# Fitting a minibinder to a DUF2218 domain

The surface covered by this binder is mostly helical, with an adjoining loop and a little strand, and it mixes arginines and lysine with histidines and phenylalanines. It belongs to a DUF2218 domain-containing protein from Acidiphilium acidophilum.

Target sequence: MATTSAAKLETASAGRYLGQFCKHFAHRVPVNLAESGNAGIVTFDGGICTLRADDTALALRLDAATTEDAERFQGVIERHLARFAFREAPSLVWQISA

Starting binder, 79 residues: GFEGLSEEEKEELRRRYLRLVRIAIRILRLKWPKLADMYEDMAERAESEGEDAEYARELLREVIRDVLIAYYDPEAWWQ

Folding the sequences together gives this model.
């Protein structure tokens, strides 16, 4: 069952994390990164992650083809953000909707 | 980790870690040049913003991890 998940990380470094996240995956999957650096799309096999950044937060949306894919990609997203934001020890809370 | 070190010793470790990061990036670039570009930007930012030795060590761990994936298990890139 297709699933939409969303999470928000409050941070002053949202634009930096968005750029790092998108660029990390660009060598293997389709990535669209806005010239402003404040919006990006990472297209996994079975899920699309949309990122938006402002001065206070990084907003993430995950549209997955199945609930299993949603859980898998939520993990991928969390692990990679933890690598870039290791000082903040980010903890995402996913809000799930159909 | 860096307890008991003088500020001079910490700065020497920072420089040593960043040198190793740059070497690892060159190795990574042979396989994944776009990912190497990302790490180059991170290393340049760490230098210009004066990130401490702990940050440099963590950055080194991340680059080495991706070098190992690129050379030994490229299908694990998303993990």
């Amino acid at each position: 069952m297709a699933t939409t998940s969303a999470a928000k990380l409050e941070t002053a470094s949202a634009g930096r994390y968005l750029g790092q996240f998108c660029k990390h995956f660009a060598h293997r999957v389709p990535v669209n990164l806005a010239e402003s650096g404040n919006a990006g799309i990472v297209t996994f096999d079975g899920g699309i992650c949309t990122l938006r950044a402002d001065d206070t937060a990084l907003a993430l949306r995950l549209d997955a083809a199945t609930t299993e894919d949603a859980e898998r990609f939520q993990g991928v997203i969390e692990r990679h953000l933890a690598r870039f934001a290791f000082r903040e020890a980010p903890s995402l809370v996913w809000q799930i909707s159909a | 980790g860096f307890e008991g070190l003088s500020e001079e010793e910490k700065e020497e470790l920072r420089r040593r870690y960043l040198r190793l990061v740059r070497i690892a990036i060159r190795i990574l670039r042979l396989k994944w040049p776009k990912l190497a570009d990302m790490y180059e930007d991170m290393a340049e930012r760490a230098e210009s913003e004066g990130e401490d030795a702990e940050y440099a060590r963590e950055l080194l761990r991340e680059v080495i991890r991706d070098v190992l994936i690129a050379y030994y298990d490229p299908e694990a890139w998303w993990q």

All structures and binding outcomes here are computer predictions, not measurements. Every swap is made in the binder, and each mutant is built on and compared with the current lead, the best design so far. The first lead is the starting binder, which the model cannot place reliably on the target.

## Mutant 1: W32T/L35Q

Problem: W32 sits in a loop and L35 in helix 2, and neither has known target partners yet. What happens when both become polar?

Solution: Predicted binding is about the same, and the starting binder remains the lead. The placement is still uncertain, so there are no contacts to interpret.

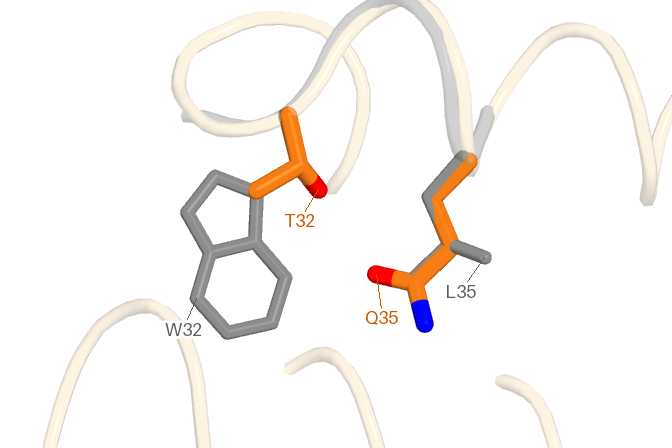
W32T/L35Q with the old binder laid onto the new pose, old side chains gray and new ones orange; target residues, blue in these close-ups, are too distant to appear here. These views use one predicted model apiece and draw its polar contacts as dashes; only those that persist from model to model count as bonds in the text.

## Mutant 2: W32Q

Problem: Does the loop do better with glutamine in place of W32, as the only swap?

Solution: The mutant ranks lower and is dropped. Without a dependable pose for either design, the cause is unclear.

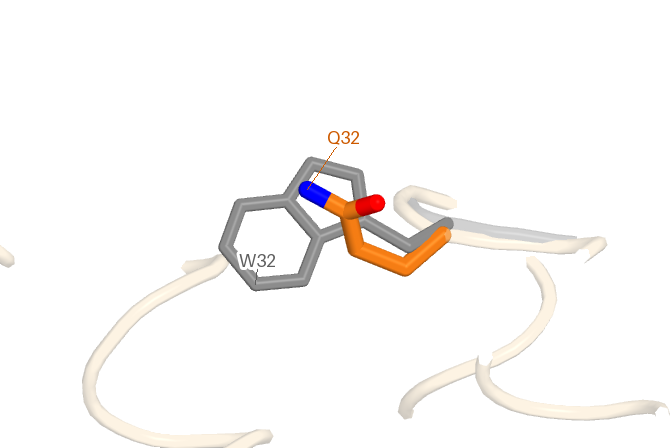
W32Q with the old binder laid onto the new pose and no target residue near enough to draw.

## Mutant 3: L35Q

Problem: What does glutamine do on its own in place of the hydrophobic L35 in helix 2?

Solution: It is predicted to weaken binding and is not kept. Again, no reliable placement emerges to explain why.

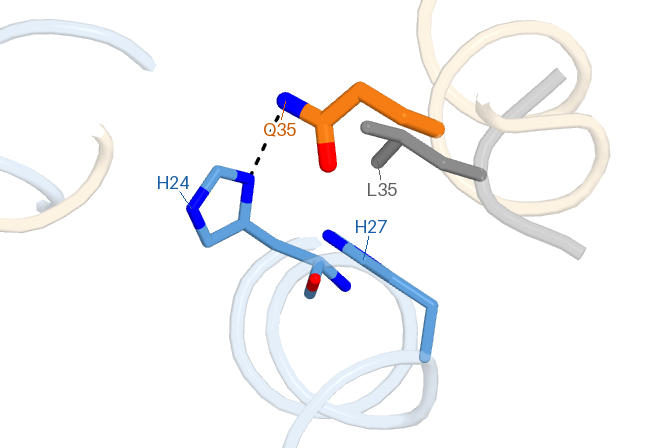
L35Q with target H24 and H27.

## Mutant 4: D41E/R57Q

Problem: D41 in helix 2 grows by one carbon, and R57 in helix 3 loses its charge. Neither has an established contact. How does the pair fare?

Solution: It comes out ahead in the prediction and becomes the current lead. The binder now has a defined pose, in which E41 forms a salt bridge with target K23 and Q57 has no lasting target partner. Glutamate's extra reach plausibly helps, though neither swap is tested alone.

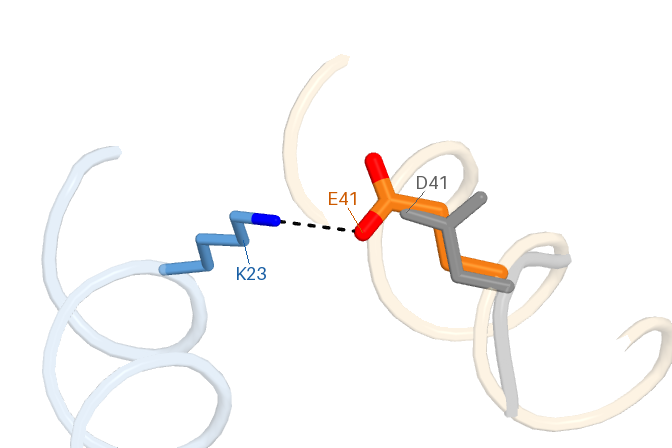
D41E with target K23.

## Mutant 5: W32R

Problem: In the current lead, W32 rests against target H27 and R28. Can arginine take its place?

Solution: The mutant is predicted to bind worse and is discarded. Its pose becomes uncertain, perhaps because a flexible, charged chain replaces a broad ring that suits the histidine.

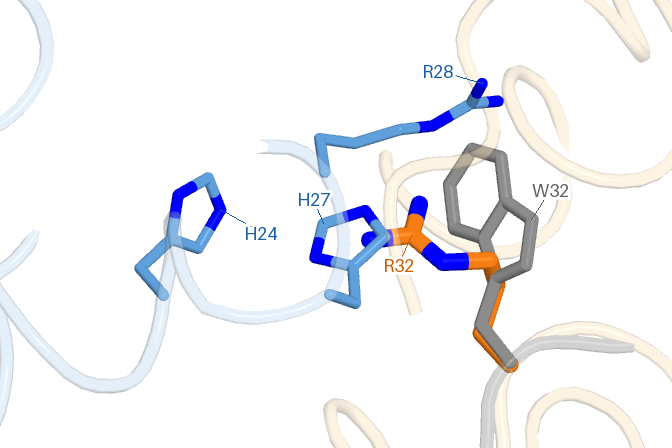
W32R laid onto the earlier design's pose, with target H24, H27 and R28.

## Mutant 6: W32N/R45E/Y55L/E58W

Problem: W32 contacts target H27 and R28, while R45 in helix 2 presses against the like-charged target R16. In helix 3, Y55 covers target F86 and R87, and E58 meets target F86. What follows from replacing them all?

Solution: The set ranks lower, so the lead stands. The model no longer settles on a placement. Losing the rings at 32 and 55 may matter, but the swaps cannot be separated.

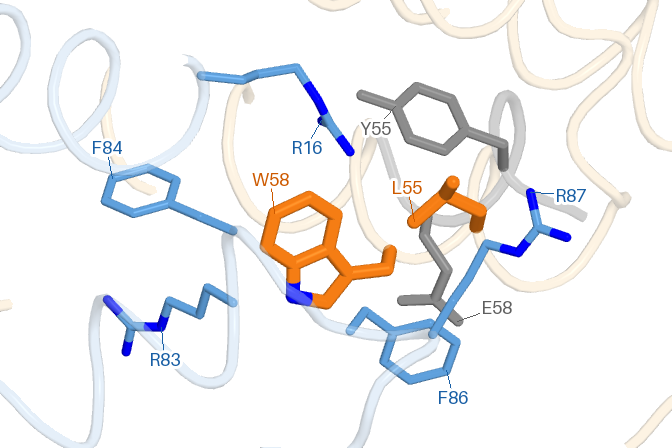
Y55L/E58W with target R16, R83, F84, F86 and R87.

## Mutant 7: L59S

Problem: L59 in helix 3 only grazes target F86. What does a small polar serine do there?

Solution: L59S is predicted to impair binding and is left behind. The pose turns unreliable. So faint a contact hardly explains this; leucine may help hold the binder's own helices together.

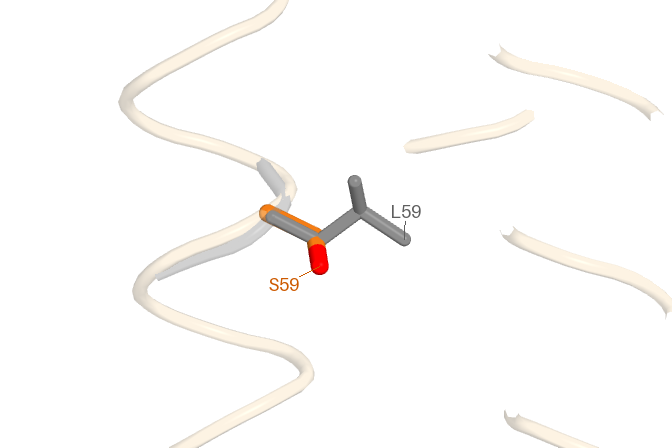
L59S laid onto the earlier design's pose, with no target residue close enough to show.

## Mutant 8: M38F/S48R/E54Y/E58R

Problem: In helix 2, M38 lies among target Q20, K23, H24 and F84, while S48 has no regular partner. In helix 3, E54 brushes target R87 and E58 meets target F86. How do these four swaps perform together?

Solution: They are predicted to strengthen binding greatly, and all pass into the new lead. F38 keeps methionine's neighbors, R58 still meets target F86, and R48 and Y54 make no persistent contact.

Elsewhere, binder M42 shifts from target Q20 to F84, binder W77 trades target V29 for H24 and H27, and binder D66 loses a hydrogen bond to target H24. A rigid phenyl ring may fill the site at 38 better than methionine, but this mutant cannot assign the gain to one swap.

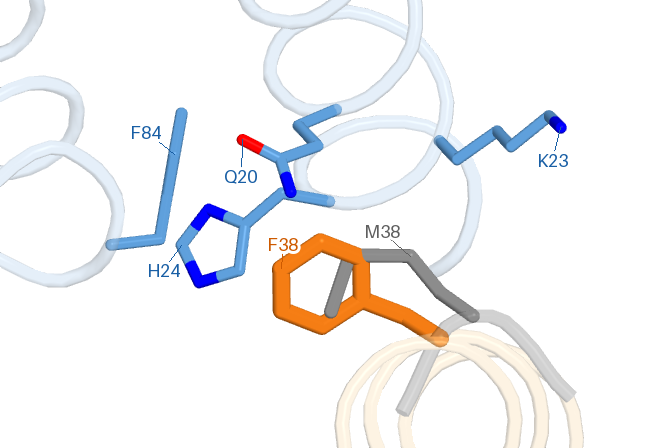
M38F with target Q20, K23, H24 and F84.

## Mutant 9: W32N

Problem: W32 now leans on target H27. Can the smaller asparagine serve?

Solution: The mutant falls far behind in the prediction and is rejected. N32 holds no contact, and the binder adopts another pose. Together with the glutamine and arginine results, this suggests that the tryptophan ring helps seat the loop, although threonine paired with L35Q makes no clear difference in the unplaced starting binder.

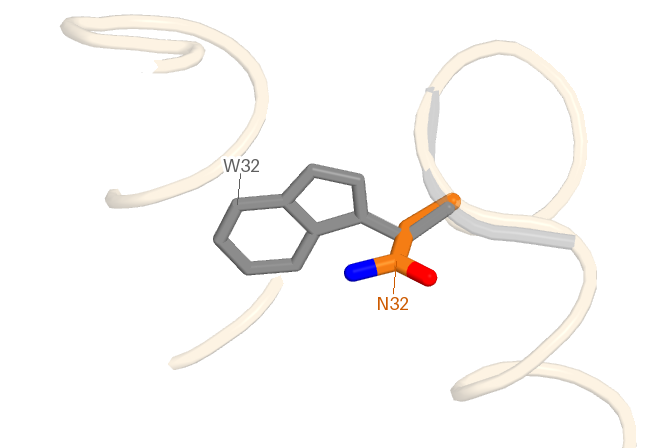
W32N with the old binder laid onto the new pose and no target residue within drawing range.

## Mutant 10: K34G/E41D/R45V/R58Y

Problem: K34 in helix 2 lies against target H27, E41 pairs with target K23, R45 crowds target R16, and R58 contacts target F86. What is the effect of changing all four?

Solution: Predicted binding is much worse, and the lead is unchanged. G34 only skims target H27, while D41 and V45 lose their partners. Y58 touches target R83 and F86 and hydrogen-bonds to the R83 backbone, but binder M42 leaves target F84, and binder W77 leaves target H24 and H27. The lost salt bridge and a helix-loosening glycine are both possible causes.

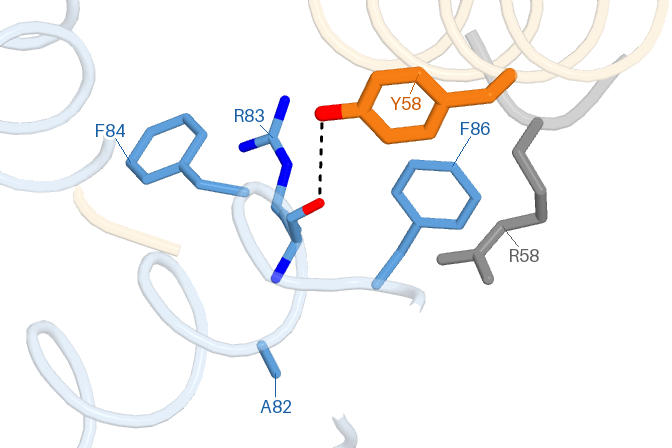
R58Y with target A82, R83, F84 and F86.

## Mutant 11: P74K/E75D

Problem: In helix 4, the backbone of P74 hydrogen-bonds to target R28, which E75 touches lightly. How do lysine and aspartate compare?

Solution: The pair ranks far lower and is not adopted. No trustworthy pose remains. Proline may shape the backbone for that bond, and lysine brings positive charge toward an arginine, though the aspartate could also contribute.

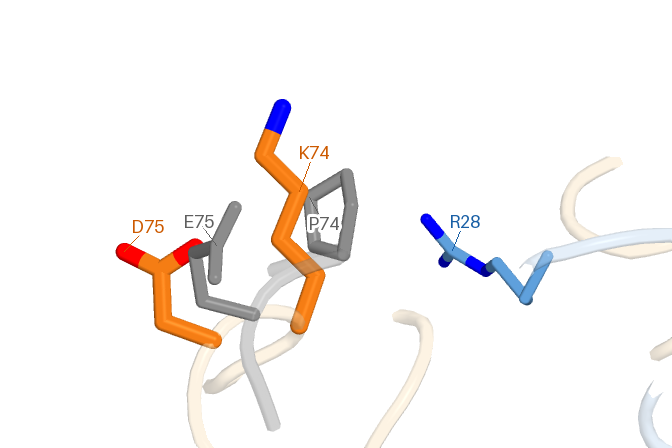
P74K/E75D with target R28.

## Mutant 12: L35N/F38L

Problem: L35 sits against target H27, and F38 against target Q20, K23, H24 and F84. What do asparagine and leucine make of these sites?

Solution: They are predicted to impair binding severely and are dropped. N35 stays beside target H27 and adds a hydrogen bond to it, but L38 retains only target Q20 and H24. Binder K34 moves from target H27 to A26, and binder W78 loses target F25. The new bond apparently cannot repay the lost nonpolar contact.

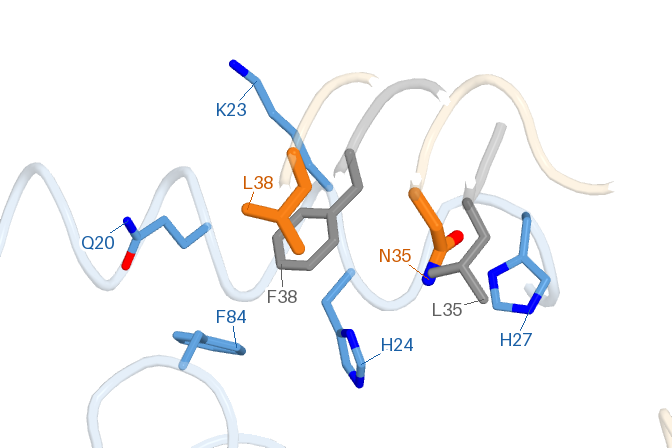
L35N/F38L with target Q20, K23, H24, H27 and F84.

## Mutant 13: F38L/W77N

Problem: F38 occupies the site by target H24 and F84. W77 in helix 4 nestles among target H24, F25, H27, R28 and H80, with a backbone hydrogen bond to H80. What if both rings go?

Solution: The prediction puts this mutant behind the current lead, which stays. The binder sits differently, and neither L38 nor N77 keeps a target partner. Both rings probably act as anchors, though their separate shares are unknown.

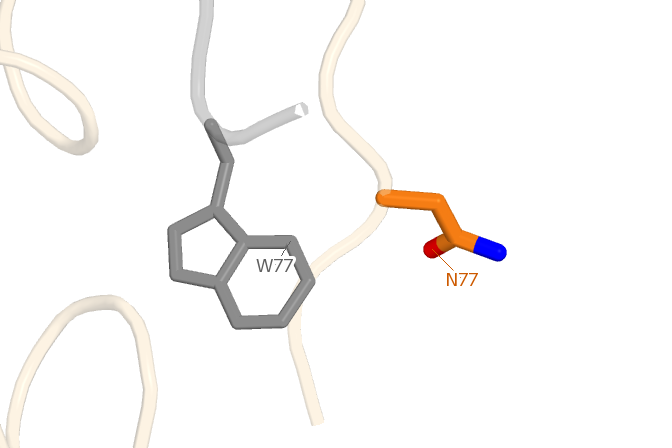
W77N with the old binder laid onto the new pose and no target residue near enough to appear.

## Mutant 14: E41Y/R58Y

Problem: E41 makes the salt bridge to target K23, and R58 lies against target F86. How does tyrosine do at both positions?

Solution: The mutant is predicted to bind far worse and is set aside. Y41 only brushes target R16, Q20 and K23. Y58 repeats its contacts from mutant 10, and binder M42 and W77 slip as they do there. Both mutants lose the salt bridge and gain Y58, so either change could be responsible.

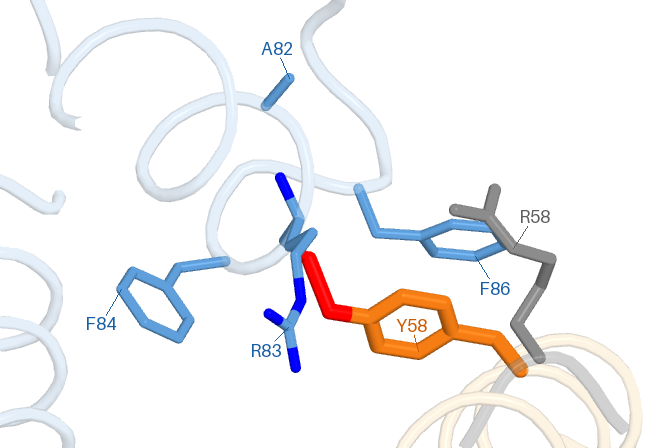
R58Y with target A82, R83, F84 and F86.

## Mutant 15: R45Q/Q57R

Problem: R45 holds a positive charge close to target R16, while Q57 has no consistent target contact. What happens when 45 turns neutral and 57 returns to arginine?

Solution: This is predicted to improve binding, and the mutant takes over as lead. Neither new side chain holds a steady partner, but binder E49 and E51 now form salt bridges with target R16. Binder Y39 gains target F84, while binder W78 loses target V76.

Relief of repulsion plausibly frees target R16 for the acids. Still, R57 may contribute, and removing R45 does not rescue the combinations in mutants 6 and 10.

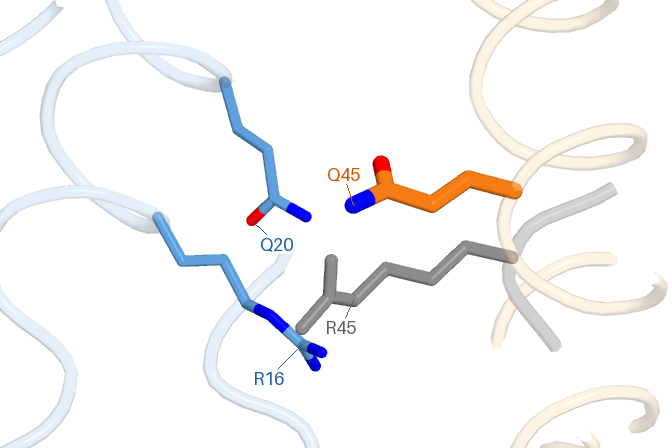
R45Q with target R16 and Q20.

## Mutant 16: E51Q/L59M/D66T/W78M

Problem: Loop residue E51 pairs with target R16 and R87. In helix 3, L59 contacts target F86, and D66 bonds with target H24 and R83. W78 in helix 4 lies among target F25, R28, V29 and F44, with a backbone hydrogen bond to target R79. How does this set of swaps rank?

Solution: It ranks far lower and is not carried forward. The model cannot place it with confidence. Removing two acids that face arginines, along with a large ring, probably costs too much at once.

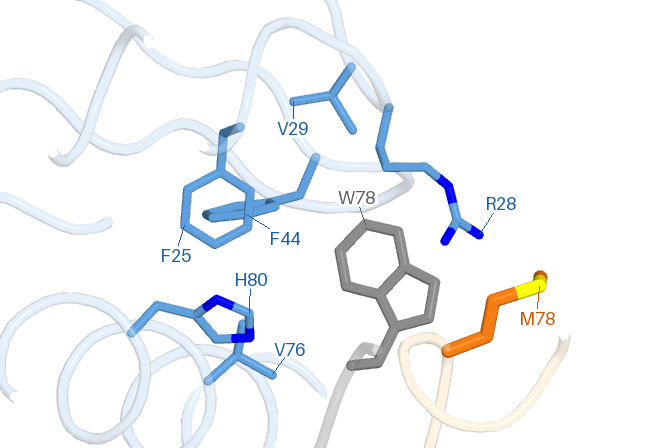
W78M laid onto the earlier design's pose, with target F25, R28, V29, F44, V76 and H80.

## Mutant 17: V21A

Problem: V21 in helix 1 has no regular contact with the target. What does trimming it to alanine do?

Solution: V21A is predicted to strengthen binding and becomes the current lead. A21 also stays clear of the target. Binder E75 gains a salt bridge with target R28, and binder W78 regains target V76. Meanwhile binder Y39 leaves target F84, binder L59 leaves target F86, and binder R58 loses a hydrogen bond to that residue's backbone. The effect seems indirect, perhaps a small adjustment among the binder's helices.

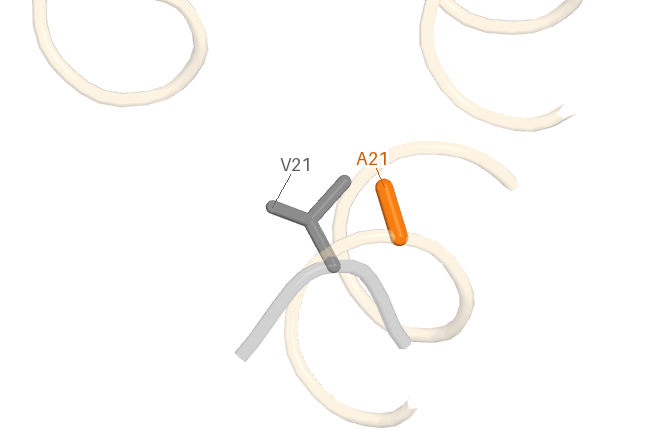
V21A, with no target residue close enough to draw.

## Mutant 18: F38H

Problem: F38 still sits among target Q20, K23, H24 and F84. How does histidine's ring compare?

Solution: Predicted binding weakens sharply, so F38 stays. The pose changes and H38 keeps no partner. Considering methionine and leucine too, the site seems to prefer a side chain that is at once large, flat and nonpolar.

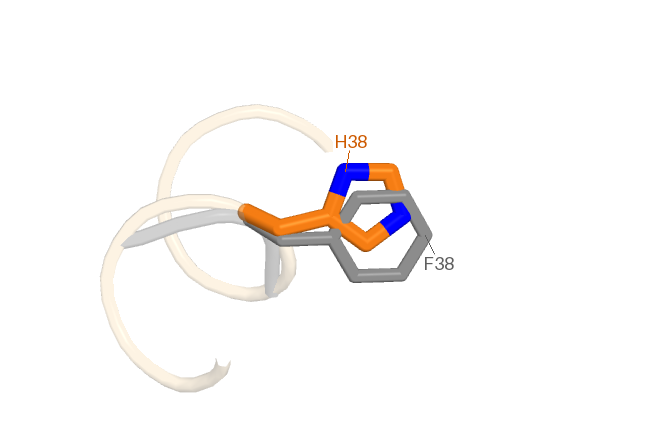
F38H with the old binder laid onto the new pose and no target residue in range.

## Mutant 19: W77F

Problem: W77 contacts target H24, F25, H27, R28 and H80. Can phenylalanine do the same job?

Solution: The mutant comes out behind in the prediction, and W77 is retained. F77 keeps the same neighbors and the backbone hydrogen bond to target H80, while binder M42 loses target F86. The local contacts do not explain the drop, though the smaller ring may fill the space less fully.

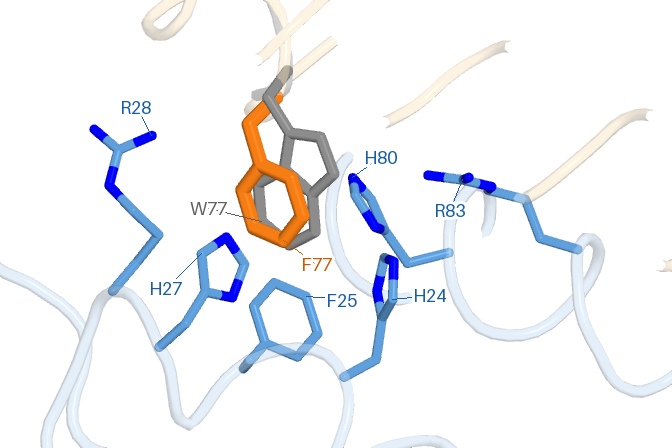
W77F with target H24, F25, H27, R28, H80 and R83.

## The final design

The best design overall is mutant 17, which carries V21A/M38F/D41E/R45Q/S48R/E54Y/E58R relative to the start. It is predicted to bind far better than the starting binder, with a confidently modelled interface.

Final sequence: GFEGLSEEEKEELRRRYLRLARIAIRILRLKWPKLADFYEEMAEQAEREGEDAYYARRLLREVIRDVLIAYYDPEAWWQ

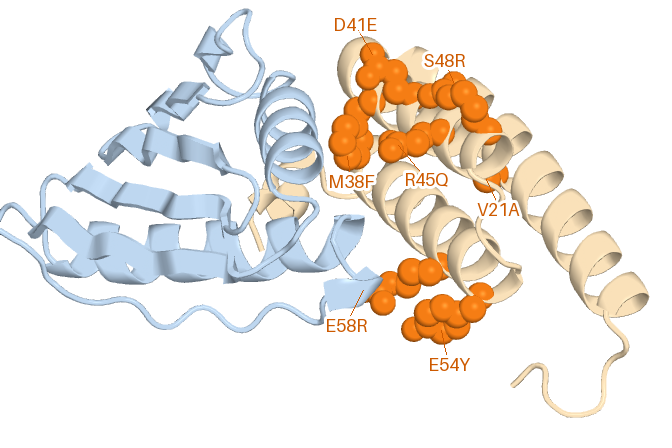
The final complex, with the target pale blue, the binder pale orange and side chains that differ from the start as orange spheres.

## What this target wants from a binder

The predictions favor large aromatic anchors: binder F38 between target Q20, K23, H24 and F84, W32 against target H27, and W77 among target H24, F25, H27, R28 and H80. Binder W78 beside target F25, V29 and F44, and Y55 over target F86 and R87, extend this pattern, though they are changed only in combinations. Binder L35 and M42 add nonpolar contact, and P74 bonds to target R28 through its backbone.

Around these anchors, the favored design meets positive charges with acids. Binder E41 pairs with target K23, E49 with target R16, E51 and D52 with target R87, E62 and D66 with target R83, and E75 with target R28. Neutral Q45 sits beside target R16 in place of a like charge.

The predictions argue against shrinking the anchors or making them polar, against serine at binder position 59, and against combinations that remove salt bridges, even when a new hydrogen bond appears. They also favor alanine over valine at binder position 21, so positions away from the target deserve attention too.